Mutating a nanobody against a YcnI-like domain-containing protein

The target is a YcnI-like domain-containing protein from Acidobacteriota.

Target sequence: MKSAVFGVALTLLSAQLAFAHIRIVPAESSPGAREKYTMRVPNEKQVATIRIEGEIPGGVNVYDFEFKPGWKLDFKKDDKGRIVGAVWTGRIVPYEFVEFGMLGLNDKDSTSLVWKFIQYYEDGTKEEFTGPAGSRLPSPVTALTPAKK

Starting nanobody, numbered sequentially rather than by an antibody scheme: QVQLVETGGGLVQAGGSLRLSCAASGRTFSTYTMAWFRQAPGTEREFVALIRSDGITKYADSVKGRFVISRDNDKNMAYLQMNSLKSEDTAIYYCGASNFQLPNSLSFSGTWDYWGQGTQVTVSS

This is the structural model for those sequences.
Amino acid sequence: MKSAVFGVALTLLSAQLAFAHIRIVPAESSPGAREKYTMRVPNEKQVATIRIEGEIPGGVNVYDFEFKPGWKLDFKKDDKGRIVGAVWTGRIVPYEFVEFGMLGLNDKDSTSLVWKFIQYYEDGTKEEFTGPAGSRLPSPVTALTPAKK
Amino acid sequence: QVQLVETGGGLVQAGGSLRLSCAASGRTFSTYTMAWFRQAPGTEREFVALIRSDGITKYADSVKGRFVISRDNDKNMAYLQMNSLKSEDTAIYYCGASNFQLPNSLSFSGTWDYWGQGTQVTVSS
Repeated sequence: MKSAVFGVALTLLSAQLAFAHIRIVPAESSPGAREKYTMRVPNEKQVATIRIEGEIPGGVNVYDFEFKPGWKLDFKKDDKGRIVGAVWTGRIVPYEFVEFGMLGLNDKDSTSLVWKFIQYYEDGTKEEFTGPAGSRLPSPVTALTPAKK
Repeated sequence: QVQLVETGGGLVQAGGSLRLSCAASGRTFSTYTMAWFRQAPGTEREFVALIRSDGITKYADSVKGRFVISRDNDKNMAYLQMNSLKSEDTAIYYCGASNFQLPNSLSFSGTWDYWGQGTQVTVSS
């Protein structure tokens, strides 16, 4: 009985490590859907986060960004005016996280969204969440599953 | 604010080389991604190469293996070494600067914050 409780605790610890790093919620949506995406940014170092840089996947049109007091938001647009990147400048201290909302319209033909981020710290270090699933610093992925009829 | 000035353009025969320079003014040069774009008559400005503040580079397929981008943060300079030049490389070359580091979004000319005036490169056959 004590060994089974110990095994369950180890499994939960592994699951919590999978939820560290920058995440996008929800992890699943549908092609063509309007979706609110939340970028969750935990501060994982003993120095403050001062800037987050994000690439918007080509399979979603993000048209509104949540107003966040104390944060400056800058946009990168392609030649047609579509937002393809954003920069959040502010401060997240150790033991804290901040969430940023985005309103999007998923493209009708996409099957996944692969988000890419860079988190900058005040000591000049950075973490790039651009890697494949299972890597140390994976890109967040949203699965786009057709709605059932 | 950042100002950018390109130099080093000119006329060169096919197969030849040129080195373009981009002088930047501004105290934050070392934090910027620097790029070269080019524009031939009747075309849109086309991505050539970029170099991130940490030295990571990206090249357009059409110039990969022939062009080398570099930077000197102490001198506030970016460079484009262009080798094995072809007639299709003829264009006005523009230096660009951006505070953004993620390279896929930076392939679009609209994502860049600052531009130089351009320098003409003409490759004769």

All structures here, and the direction of every change in binding, are computed predictions that no measurement has confirmed.

1. Problem: What does D113P do in the nanobody's CDR3 loop? Solution: It is predicted to weaken binding greatly, so the starting design remains the parent. Binder Asp113 forms a salt bridge with target Lys76, whereas the proline variant has no reliable placement. Either the lost charge or proline's restricted backbone could be responsible.

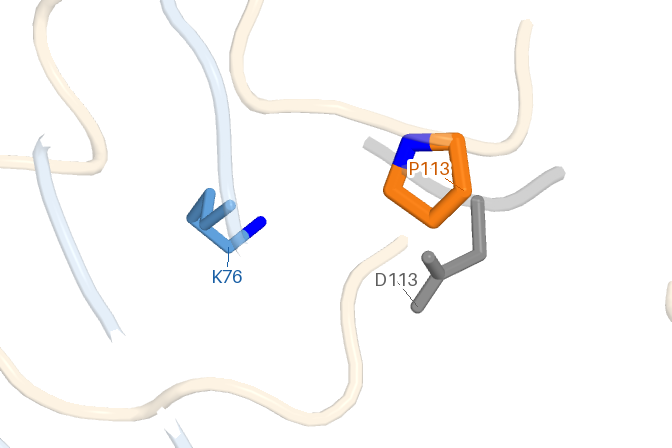
D113P beside target Lys76, with the old side chain in gray, the new one in orange and target residues in blue. Here and below, any dashes link polar atoms that lie close in one sampled model; the text follows the consensus of the predictions, so the two can differ.

2. Problem: How does F100K, also in CDR3, fare? Solution: The modelled interface deteriorates sharply, and the mutation is dropped. Binder Phe100 rests against target Glu53, Lys76 and Val87; with lysine, no dependable binding mode emerges. A flexible, charged chain probably cannot replace a flat ring lying over the valine and the other residues' hydrocarbon stems.

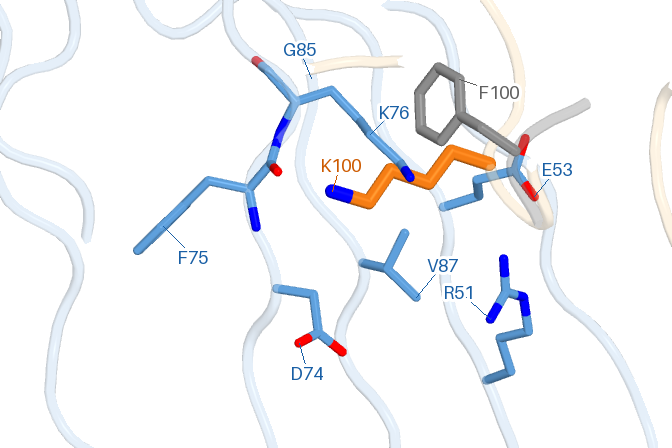
F100K overlaid on the parent's pose, with target residues including Glu53, Lys76 and Val87.

3. Problem: What follows from N104K in CDR3? Solution: It is predicted to destabilize the complex, and the parent stays. Lysine keeps the backbone hydrogen bond to target Glu55 and adds packing there. However, binder Ser105 loses its side-chain hydrogen bond to that glutamate and its packing against target Glu55 and Val84. These losses may outweigh the contacts gained by binder Phe100 and Thr111.

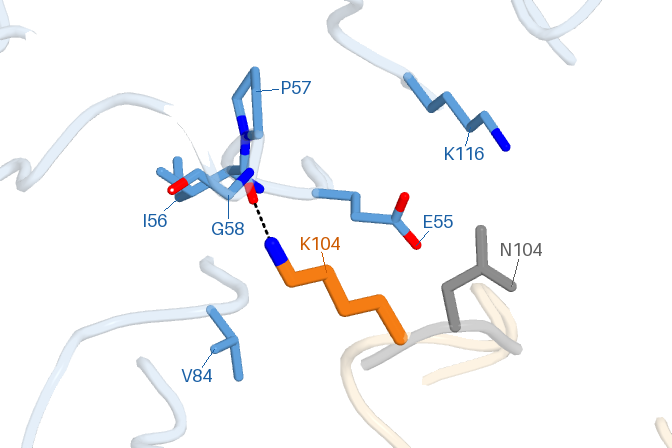
N104K near target Glu55, Val84 and Lys116.

4. Problem: What about N104R at the same position? Solution: Predicted binding is essentially unchanged, and asparagine stays. Arginine preserves the backbone hydrogen bond to target Glu55 while adding packing and a salt bridge. The extra contacts bring no clear benefit, perhaps because ordering a long side chain and stripping water from charges both cost energy.

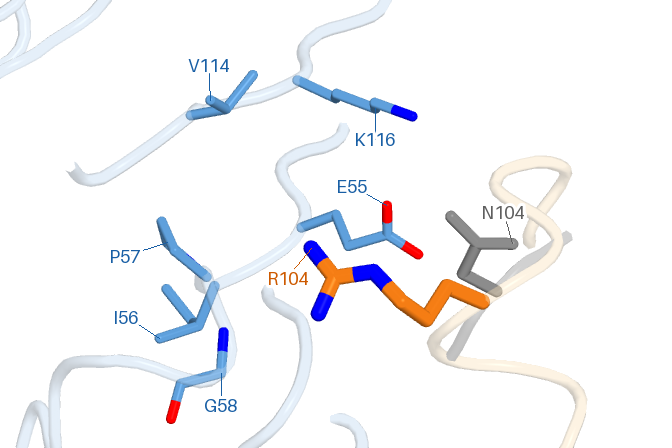
N104R near target Glu55, Val114 and Lys116.

5. Problem: How does G110S in CDR3 affect the complex? Solution: The modelled interface improves, making this design the parent. Glycine offers only a backbone hydrogen bond to target Asp79. Serine hydrogen-bonds to that side chain and to the backbone of target Lys77, Asp78 and Asp79, so its small hydroxyl appears to suit this loop. Binder Thr111 also trades its backbone bond with target Lys77 for one with Lys76.

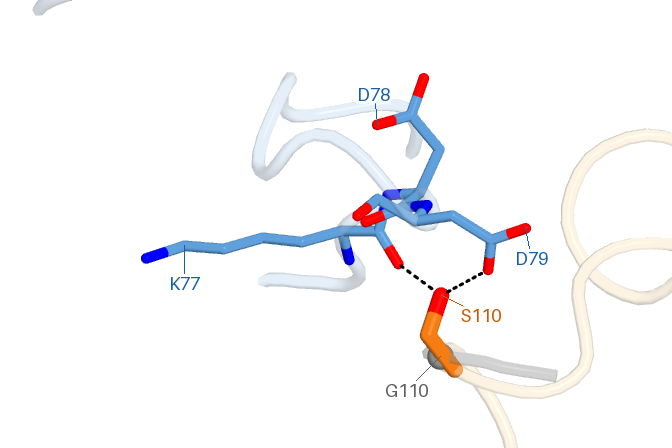
G110S beside target Lys77, Asp78 and Asp79.

6. Problem: What happens when CDR3 takes F100R, Q101E and N104K together? Solution: Binding is predicted to weaken greatly, and none is kept. In the parent, binder Phe100 and Gln101 contact target Glu53, and binder Asn104 contacts target Glu55. The variant cannot be placed with confidence. Losing the ring or putting an acid beside target Glu53 could hurt, but the effects cannot be separated.

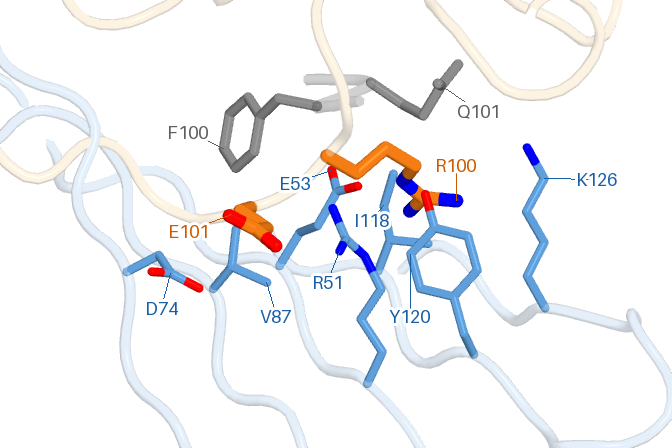
F100R and Q101E overlaid on the parent's pose, near target Arg51, Glu53, Val87 and Ile118.

7. Problem: What is the effect of L102E in CDR3? Solution: It is predicted to destabilize the complex severely, so leucine stays. Binder Leu102 nestles among target Glu53, Gly54, Glu55, Lys116 and Ile118, while the variant finds no convincing pose. Glutamate probably sacrifices hydrophobic packing and brings a negative charge too near the target's glutamates.

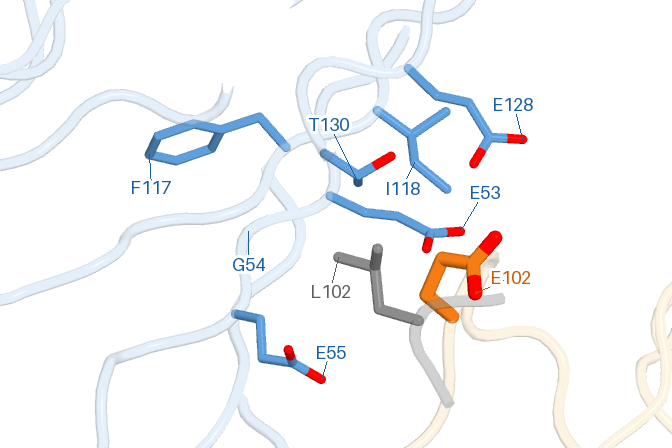
L102E overlaid on the parent's pose, near target Glu53, Glu55 and Ile118.

8. Problem: How do the CDR3 mutations N99D, L102Y and D113Y fare together? Solution: The modelled interface deteriorates drastically, and the parent is retained. The original residues supply, respectively, a backbone hydrogen bond to target Arg51, packing around target Gly54 and Ile118, and the salt bridge to target Lys76. With no trustworthy pose for the variant and several changes at once, no single mutation can be blamed.

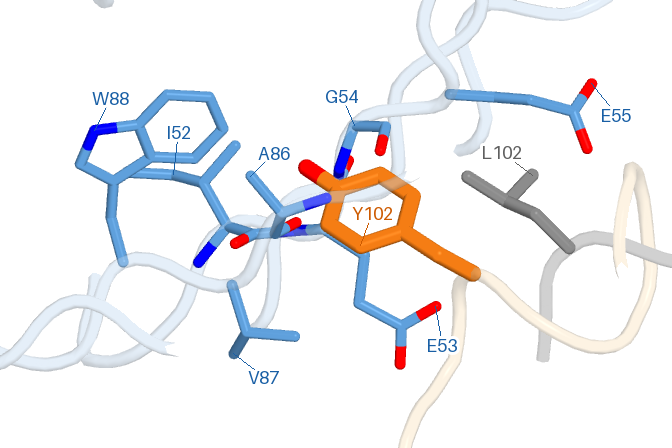
L102Y overlaid on the parent's pose, near target Glu53, Gly54, Glu55 and Val87.

9. Problem: What do P103A, F108M and T111S do in CDR3? Solution: Together they are predicted to weaken binding and are discarded. Binder position 103 only grazes the target before and after. Methionine loses phenylalanine's packing against target Asp78 and Val84, and serine merely brushes target Lys76, which threonine packs against and hydrogen-bonds to. The pose shifts and binder Ser105 loses its hydrogen bonds, suggesting a broader loosening of the loop's hold.

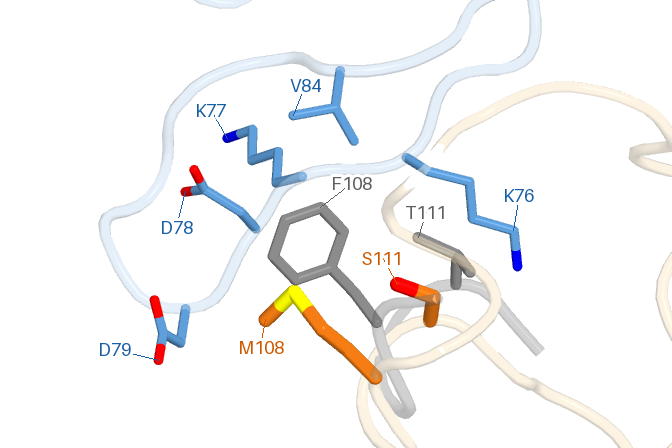
F108M and T111S near target Lys76, Asp78 and Val84.

10. Problem: How does the complex respond to R52Y in CDR2? Solution: A large destabilization is predicted, and arginine stays. Binder Arg52 forms a salt bridge with target Glu128, despite lying near the like-charged target Lys126. The tyrosine variant has no reliable pose, plausibly because a neutral ring cannot replace that charge pair.

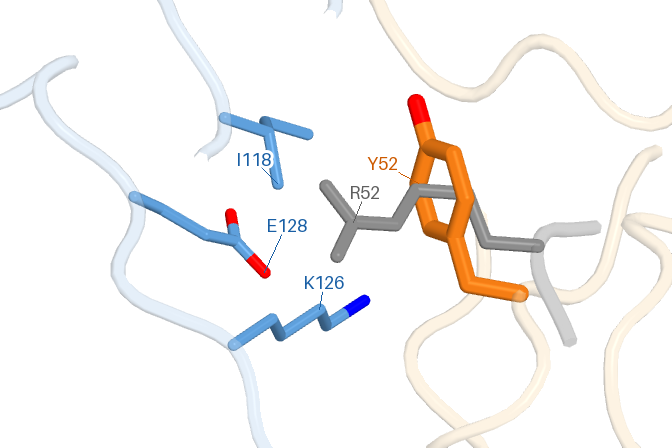
R52Y beside target Ile118, Lys126 and Glu128.

11. Problem: What does N99R in CDR3 bring? Solution: Predicted binding weakens sharply, leaving the parent in place. Binder Asn99 makes a backbone hydrogen bond to target Arg51, and with arginine the nanobody's placement becomes uncertain. Repulsion from that target arginine is one possible cause, and added bulk is another.

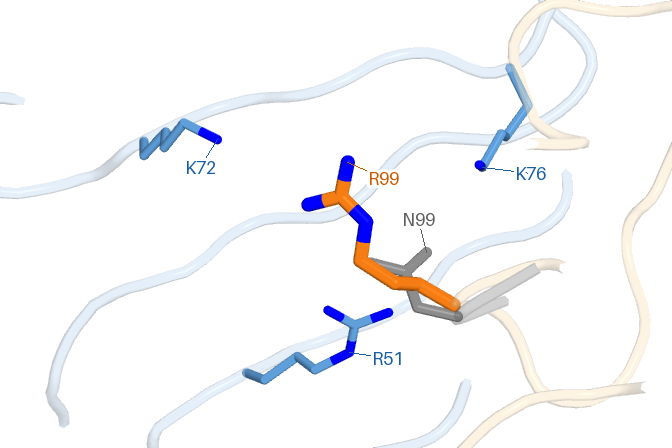
N99R overlaid on the parent's pose, near target Arg51, Lys72 and Lys76.

12. Problem: What happens with F100Y in CDR3? Solution: The modelled interface deteriorates greatly, so phenylalanine stays. Tyrosine adds only a hydroxyl to the ring that lies against target Glu53, Lys76 and Val87, yet no dependable pose remains. Together with the lysine result, this suggests a site with little tolerance for extra length or polarity.

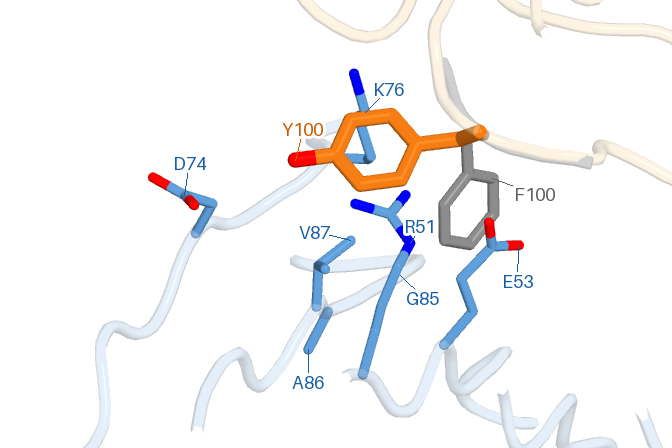
F100Y overlaid on the parent's pose, near target Glu53, Asp74, Lys76 and Val87.

13. Problem: How does S105A in CDR3 fare? Solution: It is predicted to strengthen binding, and this design becomes the parent. Alanine gives up serine's side-chain hydrogen bonds to target Glu55 and the Val84 backbone, but keeps its backbone bond to the glutamate and its packing on the valine. Binder Leu102 regains a backbone hydrogen bond to target Glu53. Removing the hydroxyl may let the loop settle better against this strand.

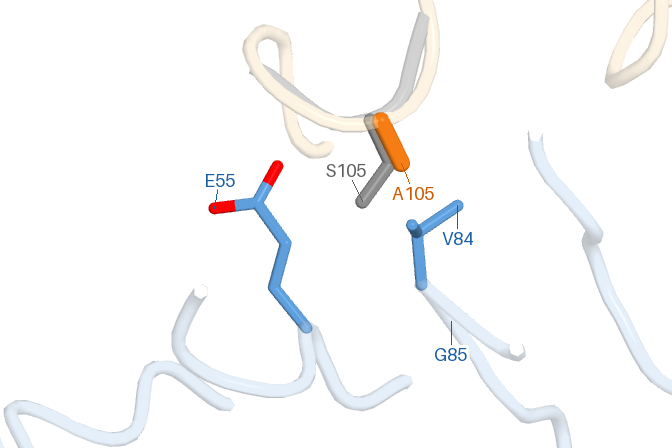
S105A beside target Glu55, Val84 and Gly85.

14. Problem: What does R52Y in CDR2 do on this new parent? Solution: It is again predicted to destabilize the complex greatly and is dropped. This time there is a pose to inspect: tyrosine makes no lasting target contact, the salt bridge to target Glu128 is gone, and binder Ala105 no longer packs against target Val84. The repeated result supports a role for the charge pair.

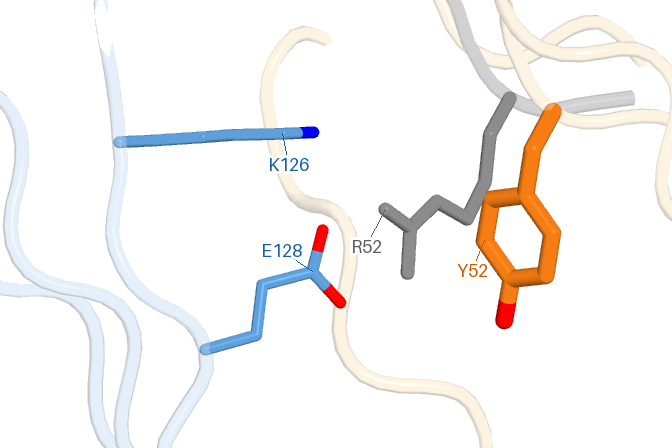
R52Y beside target Lys126 and Glu128.

15. Problem: What comes of combining L102F, F108P and S110G in CDR3? Solution: The modelled interface deteriorates, and the parent stands. Binder Phe102 keeps leucine's packing partners but loses the backbone bond to target Glu53. Proline gives up packing against target Asp78 and Val84, and glycine drops serine's bonds to the target backbone. Binder Asn104 also leaves target Glu55. Gains at binder Phe100, Ser107 and Ser109 apparently do not compensate, though each mutation's share is unknown.

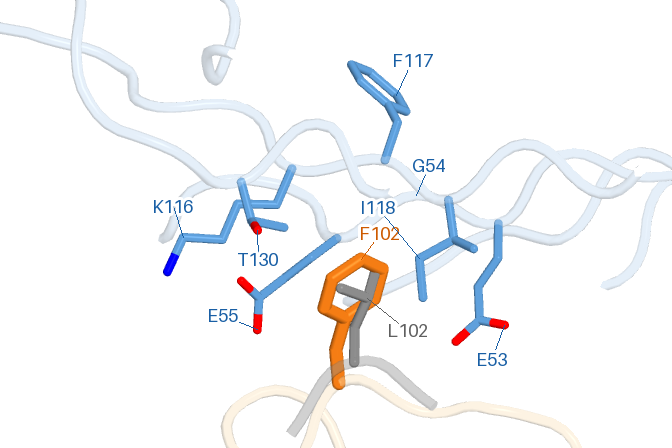
L102F among target Glu53, Glu55, Lys116, Phe117 and Ile118.

16. Problem: How does T33S in CDR1 fare with N99E and F108Y in CDR3? Solution: The combination is predicted to stabilize the complex and becomes the parent. Binder position 33 makes no persistent target contact either way. Binder Glu99 loses asparagine's backbone bond and only skims target Arg51 and Glu53, while binder Tyr108 preserves the packing against target Asp78 and Val84. These contacts do not explain the gain, and no mutation can be credited alone.

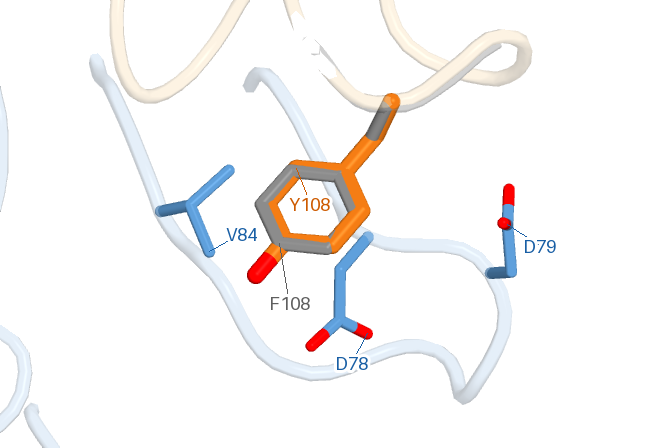
F108Y beside target Asp78, Asp79 and Val84.

17. Problem: What is the effect of D54P in CDR2? Solution: Binding is predicted to weaken, so aspartate stays. Binder Asp54 forms a salt bridge with target Lys126 while sitting near target Glu128; proline makes no steady contact. The lost bridge, or a backbone constraint, seems to outweigh both the relief from like charges and new packing of binder Gln101 against target Glu53.

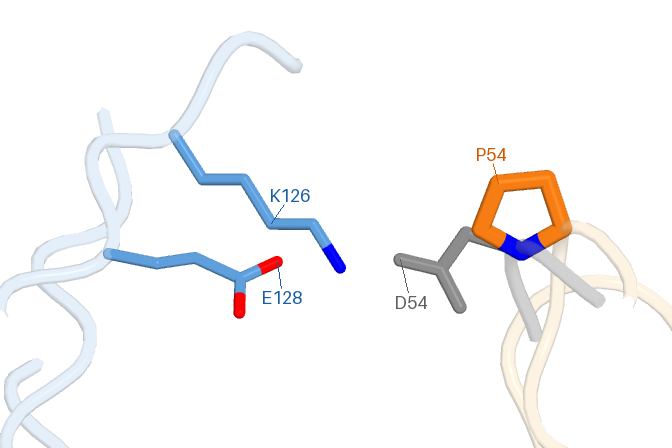
D54P beside target Lys126 and Glu128.

The best overall is design 16, which carries T33S, N99E, S105A, F108Y and G110S. Its interface is modelled with confidence, and it is predicted to bind far more strongly than the starting nanobody.

Final sequence: QVQLVETGGGLVQAGGSLRLSCAASGRTFSTYSMAWFRQAPGTEREFVALIRSDGITKYADSVKGRFVISRDNDKNMAYLQMNSLKSEDTAIYYCGASEFQLPNALSYSSTWDYWGQGTQVTVSS

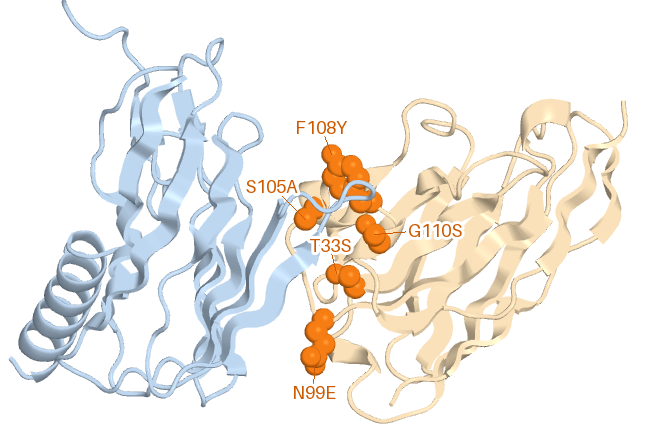
The final complex, with the target in pale blue, the binder in pale orange and side chains that differ from the start as orange spheres.

The predictions favor a binder whose CDR3 backbone hydrogen-bonds to target Glu53 and Glu55, with hydrophobic side chains alongside. On the binder, that means phenylalanine at 100, leucine at 102 and a small alanine at 105. An aromatic ring at binder position 108 covers target Asp78 and Val84, binder Ser110 holds the target backbone from Lys77 to Asp79, and binder Thr111 rests against target Lys76.

They also favor keeping the surrounding charge pairs: binder Arg52 with target Glu128, binder Asp54 with target Lys126, and binder Asp113 with target Lys76. An added salt bridge from binder position 104 brings no clear predicted gain.

The binder changes to avoid, by these predictions, are those that break the established pairs, along with lysine or even tyrosine at 100, glutamate at 102, arginine at 99 and lysine at 104. Removing the ring at 108 also looks unfavorable, although that evidence comes only from combined mutations.